User: The target is the bacterial sulfate/thiosulfate import ATP-binding protein CysA: MLALKDITKRFHKGTVSEVLALDGVNLDIAEGDFITVIGSNGAGKSTTLNCVAGAFLPDHGAITLKGRDITSWPEHRRASHIGRVFQDPLMGSAASLSIEENLALADRRGRARRLVPGVKSRDRQRFQELLAEIGLGLENRLTDKVGLLSGGQRQSLTMVMATMVRPDILLLDEHTAALDPKTAAQVLELTERLVRDHGLTTLMVTHNMNQALRLGNRLIMMHQGRVILDIAGEEKSRFNVEDLLERFYTLKGEAFSSDKMLLV

The starting minibinder is: MSEWEEYPLVDKESGSLVVAVYRNGEAYLVTYSSDGVKDEKLPSDLTKPDESQIKRLMKKYDLKDYDEVMEELQ

Predicted complex (target, then binder):
Amino acid sequence: MLALKDITKRFHKGTVSEVLALDGVNLDIAEGDFITVIGSNGAGKSTTLNCVAGAFLPDHGAITLKGRDITSWPEHRRASHIGRVFQDPLMGSAASLSIEENLALADRRGRARRLVPGVKSRDRQRFQELLAEIGLGLENRLTDKVGLLSGGQRQSLTMVMATMVRPDILLLDEHTAALDPKTAAQVLELTERLVRDHGLTTLMVTHNMNQALRLGNRLIMMHQGRVILDIAGEEKSRFNVEDLLERFYTLKGEAFSSDKMLLV
Amino acid sequence: MSEWEEYPLVDKESGSLVVAVYRNGEAYLVTYSSDGVKDEKLPSDLTKPDESQIKRLMKKYDLKDYDEVMEELQ
């Protein structure tokens, strides 16, 4: 489905602020993989998602999607293949437009667009059915501006928008981190349901190691712009949070002193 | 009854998808990028989806026609 081969990226190249953000990222993603991504801040997690989305081009390496080289594709061309949900609920939708208007825009992803009628009565019924599955009553508020919704309601709407036209890849960047625990659990349940029901190939960045182990079929850990752990299926099921912490702690110790790693 | 029309565009500098949305005598640019979805209300002289105003819109905001860009990528 998606492959990253030797992806390398420096920011602020040639300045004192230069950062090697991705340092030879290799990742082969099979169709239907649900991958949780963990690592420290600055490990390259969100940078990897942004590189796949085309927010920037890599300095080296290649990205393939369904066997096509997309490495040099502009962001708008990649956007027709990618669903995204951001950490900040305010980033996922056009706040000045209604719920049904946002859904209509999302529904046209990947289609040739010209001057067309916006929302039809047939579309409204379909939108009501999609929203009713969320269980938040949004199906009764189609004409409300998205700006009136809570963060949890916006994230749930964004999840529907990102998945209603089946994307090739779904990118989730800590999409529940800004929500209270109860609402976050509801959005995660919706996430699991949508990924399962649509057979979505998914990358989910999370800081929560319990979520990373519980969700999906595959877990990767990033450190200093590299993939340092990649476990799936039965191998993943044998890991616990302590195992992840040990791997992460050992690598931080090795970065400062390898002798200290052996004493713990 | 409100008419709603969409005109797809691309930001020349960023490469982001931009959709001009026309509704009830108002118009908005909706930008989809790695920074999220942003919307901006257009000034009163750019609120109609006619060819002349769309051409001025593209020049003012440095935009290209989406279909033309997609044809170039084939």

Nothing here has been assayed; all structures and binding effects are a model's predictions.

The first mutant has binder substitutions E6D, L17G, V19K and L73A. E6 touches target L105, salt-bridges R108 and makes a backbone hydrogen bond with L115. L17 grazes target H76 and R113, V19 meets L105, and L73 meets R77. How's binding affected?

Reply: It isn't, really, in the prediction, so the starting design remains the template for further substitutions. D6 keeps the salt bridge but loses the backbone bond, and K19 still reaches target L105. A73 mostly lets go of R77, but binder M70 moves against it, perhaps compensating.

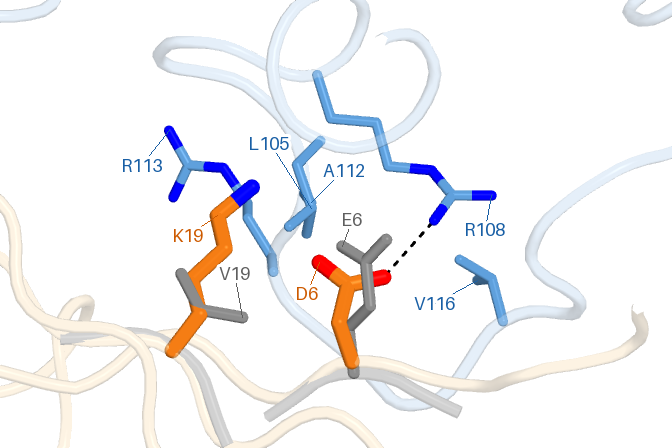
E6D and V19K near target L105 and R108, with old side chains gray, new ones orange and target residues blue. Each close-up shows one of several predicted models, with close polar atoms joined by dashes; the description keeps to bonds found in a majority of the models.

User: Binder E5 brushes target L115 and V116, while D39 touches A94 and hydrogen-bonds to S96 and the A95 backbone. With E5K and D39N, would binding get stronger?

Reply: No, it is predicted to weaken, and the template stays. No reliable bound structure emerges. Asparagine lacks aspartate's charge and may accept those hydrogen bonds less well, but E5K could also be responsible.

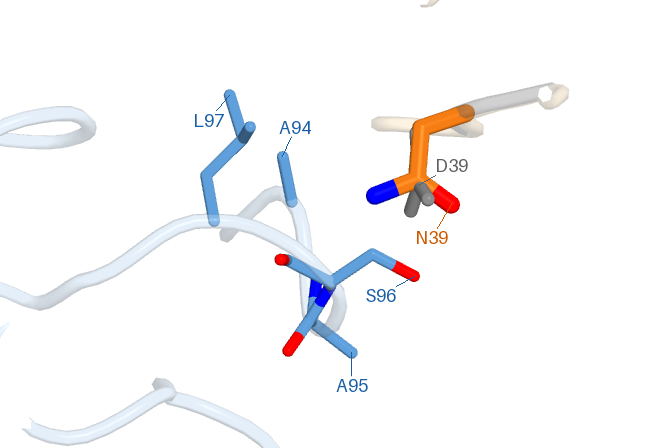
D39N beside target A94, A95 and S96.

User: Binder V30 rests on target A94, and L73 on R77. Should I expect V30I with L73N to leave binding intact, or change it?

Reply: Leave it intact, by the model, so neither is kept. I30 still meets target A94, suggesting room for a slightly larger hydrophobe. N73 makes no lasting contact, so the leucine seems dispensable.

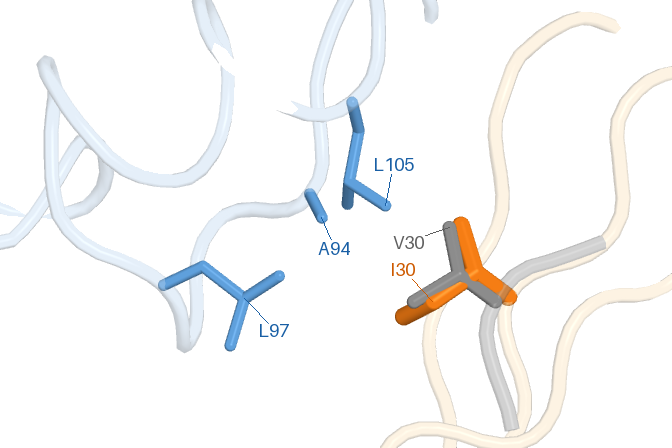
V30I near target A94, L97 and L105.

User: Binder W4 lies against target E101, A104, G118 and V119, with a backbone bond to G118. S34 touches target A55, and its backbone bonds to E75. How do W4Y and S34A affect binding?

Reply: Hardly at all, as computed, and the template stands. Both new residues keep those contacts. A smaller aromatic ring apparently suffices, and a backbone bond doesn't need serine's hydroxyl.

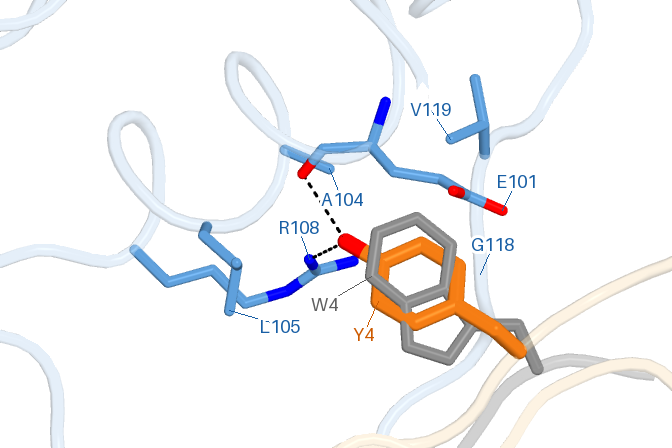
W4Y among target E101, A104, G118 and V119.

User: Binder P8 touches target R113, and R23 salt-bridges E101. Would P8T with R23A strengthen binding?

Reply: Yes, predicted binding gets stronger, and this becomes the template. T8 only skims target R111 and R113, and A23 gives up the salt bridge. Binder L17 settles against target H76, and Y28 against L97. That packing may outweigh the lost charge pairing, but neither substitution can be credited alone.

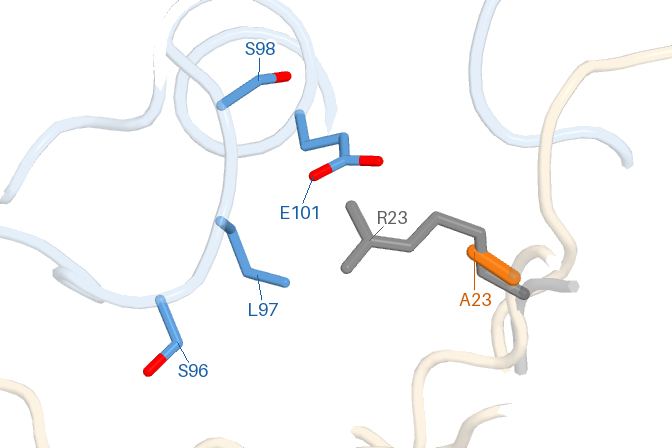
R23A near target L97 and E101.

User: Next come S2T, E3Y, L17Q and V37L. Binder S2 has no stable contact, E3 grazes target V119, and L17 touches H76. V37 lies along target G92, S93 and A94, backbone-bonded to M91. Does binding hold or change?

Reply: It changes for the worse in the model, so all are dropped. Q17 and L37 keep the old contacts, Y3 adds target P117, and T2 makes only glancing ones. The contacts don't explain the decline.

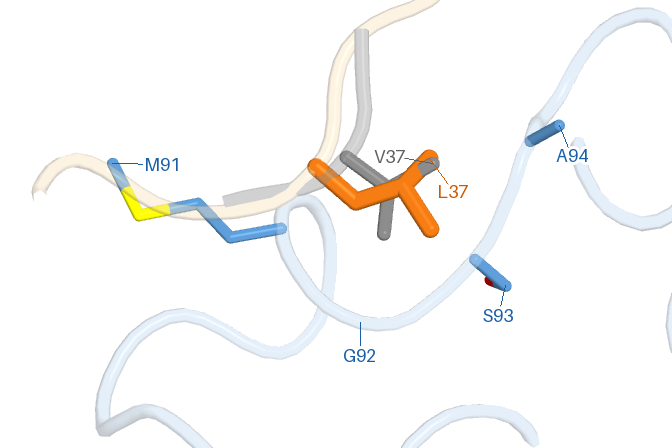
V37L along target M91, G92, S93 and A94.

User: How's binding affected by M1K, E6D, A23H and L73I? Binder M1 is free of the target, E6 touches L105, A23 brushes E101, and L73 meets R77.

Reply: The prediction is about level, leaving the template as it is. D6 and I73 retain their partners, and K1 stays free. H23 hydrogen-bonds to target E101, which again suggests that pairing with this glutamate is worth little.

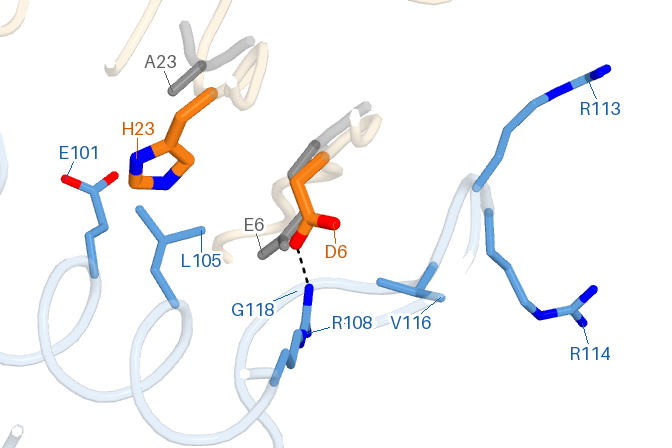
E6D and A23H near target L105, R108 and E101.

User: Binder E6 touches target L105, and D39 sits against A94 and S96, bonding to S96 and the A95 backbone. Would E6L with D39E bind more strongly?

Reply: No, it is expected to bind more weakly, and isn't kept. L6 adds contact with target R108 and E39 keeps the hydrogen bonds, but binder Y28 loses target L97. The longer acid may nudge the binder out of place, though the substitutions aren't separated here.

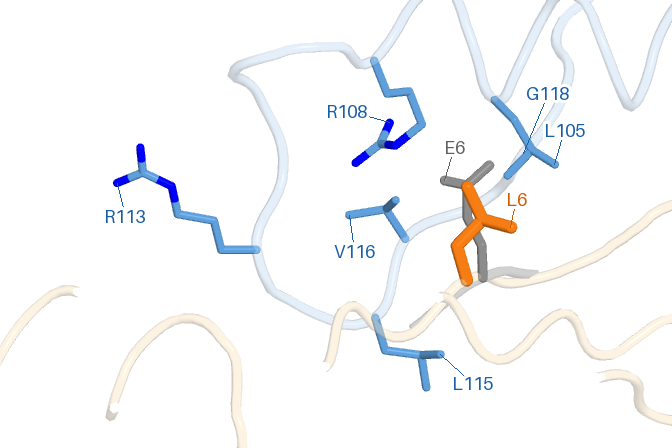
E6L near target L105 and R108.

User: In the binder's loops, E3 grazes target V119, and G36 grazes F86 and M91. Should E3K with G36N preserve binding or change it?

Reply: Change it, much for the worse by prediction, so the template stays. The model finds no convincing complex. Glycine may allow a tight turn beside binder V37 and its backbone bond, or the charge reversal at position 3 may be unwelcome.

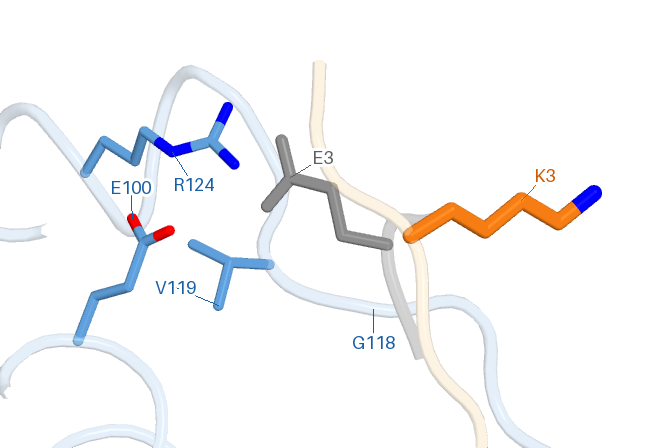
E3K near target E100, V119 and R124.

User: Binder E6 meets target L105, Y28 meets S96 and L97, S34 meets A55 and E75, and L73 meets R77. What do E6R, Y28F, S34F and L73R do to binding?

Reply: They weaken it sharply in the model and are discarded. With no dependable structure, the cause is a guess. The new arginines could repel target R108 and R77, F34 could be too bulky, or Y28's hydroxyl could matter.

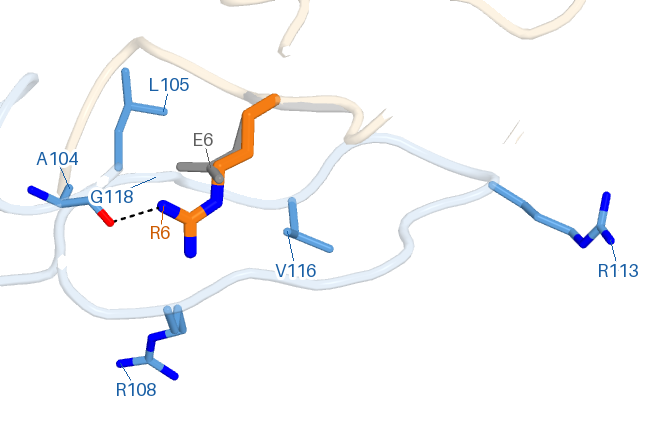
E6R near target L105, R108 and R113.

User: Binder E3 brushes target V119, Y7 brushes R113 through L115, and D39 bonds to A95 and S96. Would E3S, Y7Q and D39Y tighten binding?

Reply: No, predicted binding falls steeply, and the template is unchanged. The binder can't be placed with confidence. A large ring probably can't reproduce aspartate's compact hydrogen bonding, although the other substitutions may contribute.

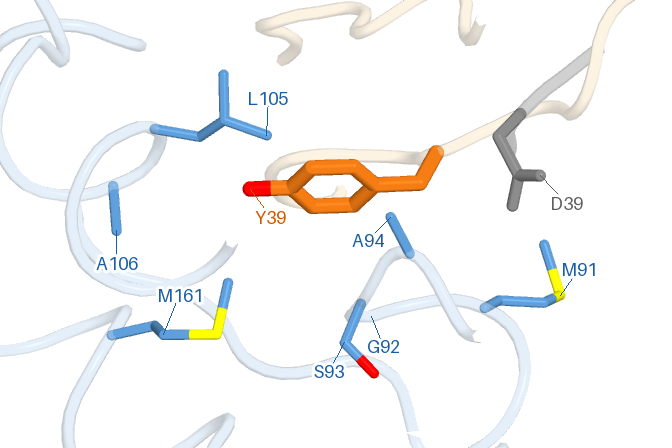
D39Y near target M91, G92, S93 and A94.

User: Consider W4Y, E6L, G15N and L73S. Binder W4 covers target E101, A104, G118 and V119, E6 touches L105, G15 is backbone-bonded to H76, and L73 meets R77. Is binding left intact or changed?

Reply: Changed for the better, as modelled, making this the new template. Y4 keeps the old contacts, while S73 largely releases target R77. L6 adds target R108 and a backbone bond with V116, and N15 adds P74. Binder V21 and V30 gain target L97 and L105, so closer hydrophobic packing is a plausible reason. E6L's presence here also points suspicion at D39E in their earlier pairing.

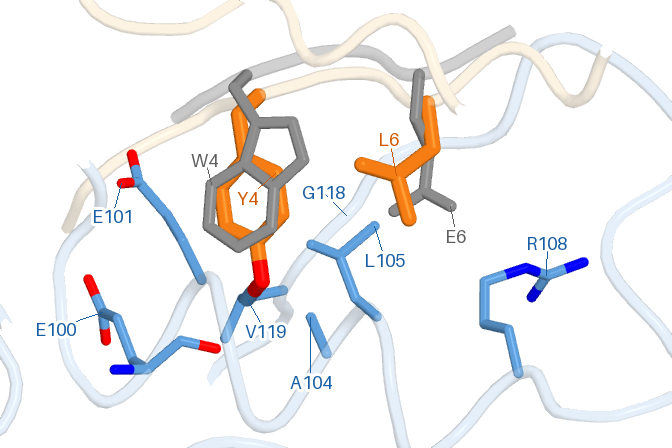
W4Y and E6L near target A104, L105, R108 and G118.

User: Binder Y28 touches target S96 and L97, Y32 skims L105, and S33 skims E75 and F86. How's binding affected by Y28F, Y32F and S33V?

Reply: Very negatively, in the prediction, so none carries forward. F28 keeps its contacts, F32 has no steady one, and V33 only grazes target E75. Binder N15 and S34 change backbone bonding partners, hinting that this region shifts. Y28F now appears in another much weaker mutant, though still not alone.

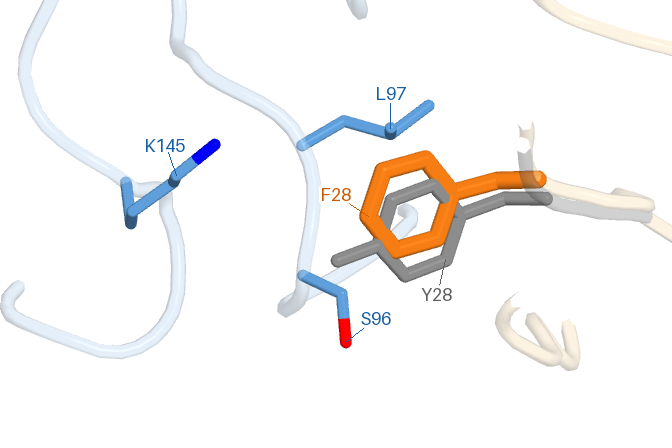
Y28F near target S96, L97 and K145.

User: Binder A23 grazes target E101, and D39 bonds to A95 and S96. With A23R and D39E, would binding get stronger?

Reply: No, it is computed to be far weaker, and the template holds. R23 restores the salt bridge to target E101, and E39 keeps its bonds. However, binder V21, Y28 and V30 lose target L97, S96 and A94 respectively. The longer side chains may prop the sheet away from the target.

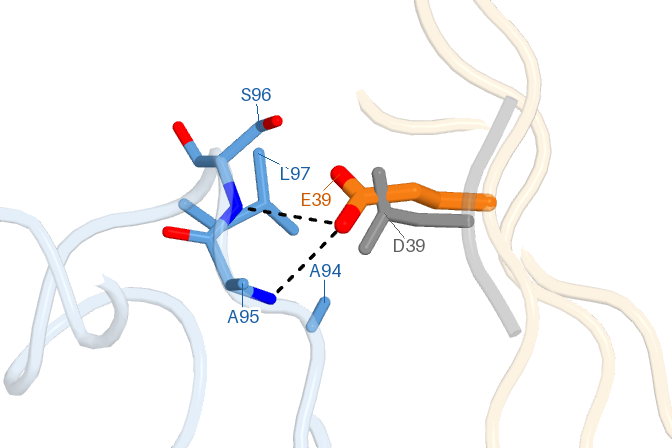
D39E beside target A94, A95, S96 and L97.

User: Binder S2 brushes target E100, V119 and R124, and D65 has no stable contact. Should I expect S2V with D65T to affect binding?

Reply: Yes, expect it to weaken, so both are left out. V2 makes only light contacts, T65 no steady ones, and binder Y4 loses target E101. These small changes offer no clear explanation.

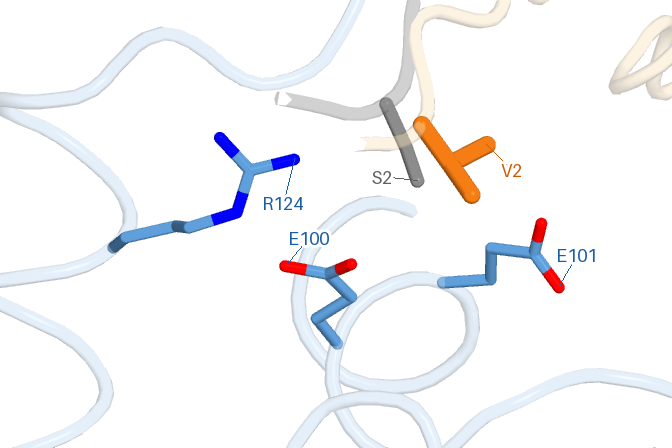
S2V near target E100, E101 and R124.

User: Binder N15 touches target P74 and is backbone-bonded to H76, Y32 skims L105, and V69 skims H76. How's binding affected by N15D, Y32M and V69A?

Reply: Positively, by prediction, and this becomes the template. D15 keeps target P74 and bonds further with H76, while M32 has no lasting contact. A69 and binder L17 close against H76, and S73 reaches P74. The smaller alanine may let the helix approach, and the acid may suit this basic patch, but neither effect is isolated.

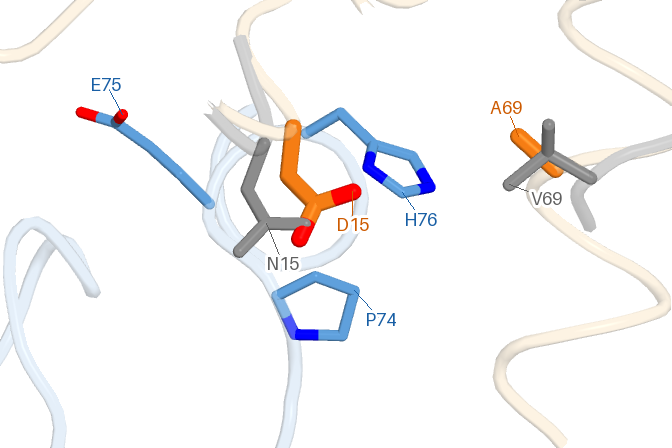
N15D and V69A around target P74, E75 and H76.

User: Which design is best overall?

Reply: That last mutant, which is predicted to bind far better than the start, with a confidently modelled interface. It carries W4Y, E6L, P8T, G15D, R23A, Y32M, V69A and L73S.

Its sequence is: MSEYELYTLVDKESDSLVVAVYANGEAYLVTMSSDGVKDEKLPSDLTKPDESQIKRLMKKYDLKDYDEAMEESQ

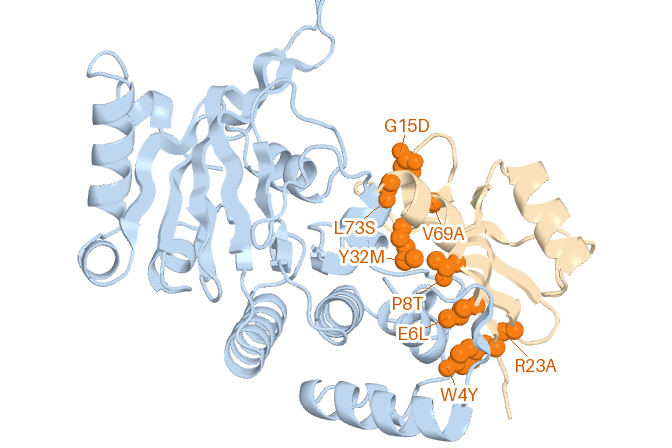
The whole final complex, with the target pale blue, the binder pale orange and side chains that differ from the start as orange spheres.

User: What does this target want from a binder?

Reply: The predictions favor a sheet with hydrophobic residues at binder positions 19, 21 and 30, covering target A94, L97 and L105, with Y28 beside S96. Binder V37 backbone-bonds to target M91, and the short acid D39 bonds to A95 and S96.

On one flank, they favor an aromatic at position 4 and leucine at 6, against target A104 and R108, with backbone bonds to G118 and V116. On the other, they favor aspartate at 15 and small residues at 69 and 73 around target P74, H76 and R77, with S34 bonding to E75 and R84.

They argue against replacing D39, since every mutant that does so has weaker predicted binding. More tentatively, they disfavor replacing G36 or Y28, placing arginines opposite the target's arginines, and pursuing a salt bridge from position 23 at the cost of packing. Because substitutions always come in groups, each of these preferences is an inference.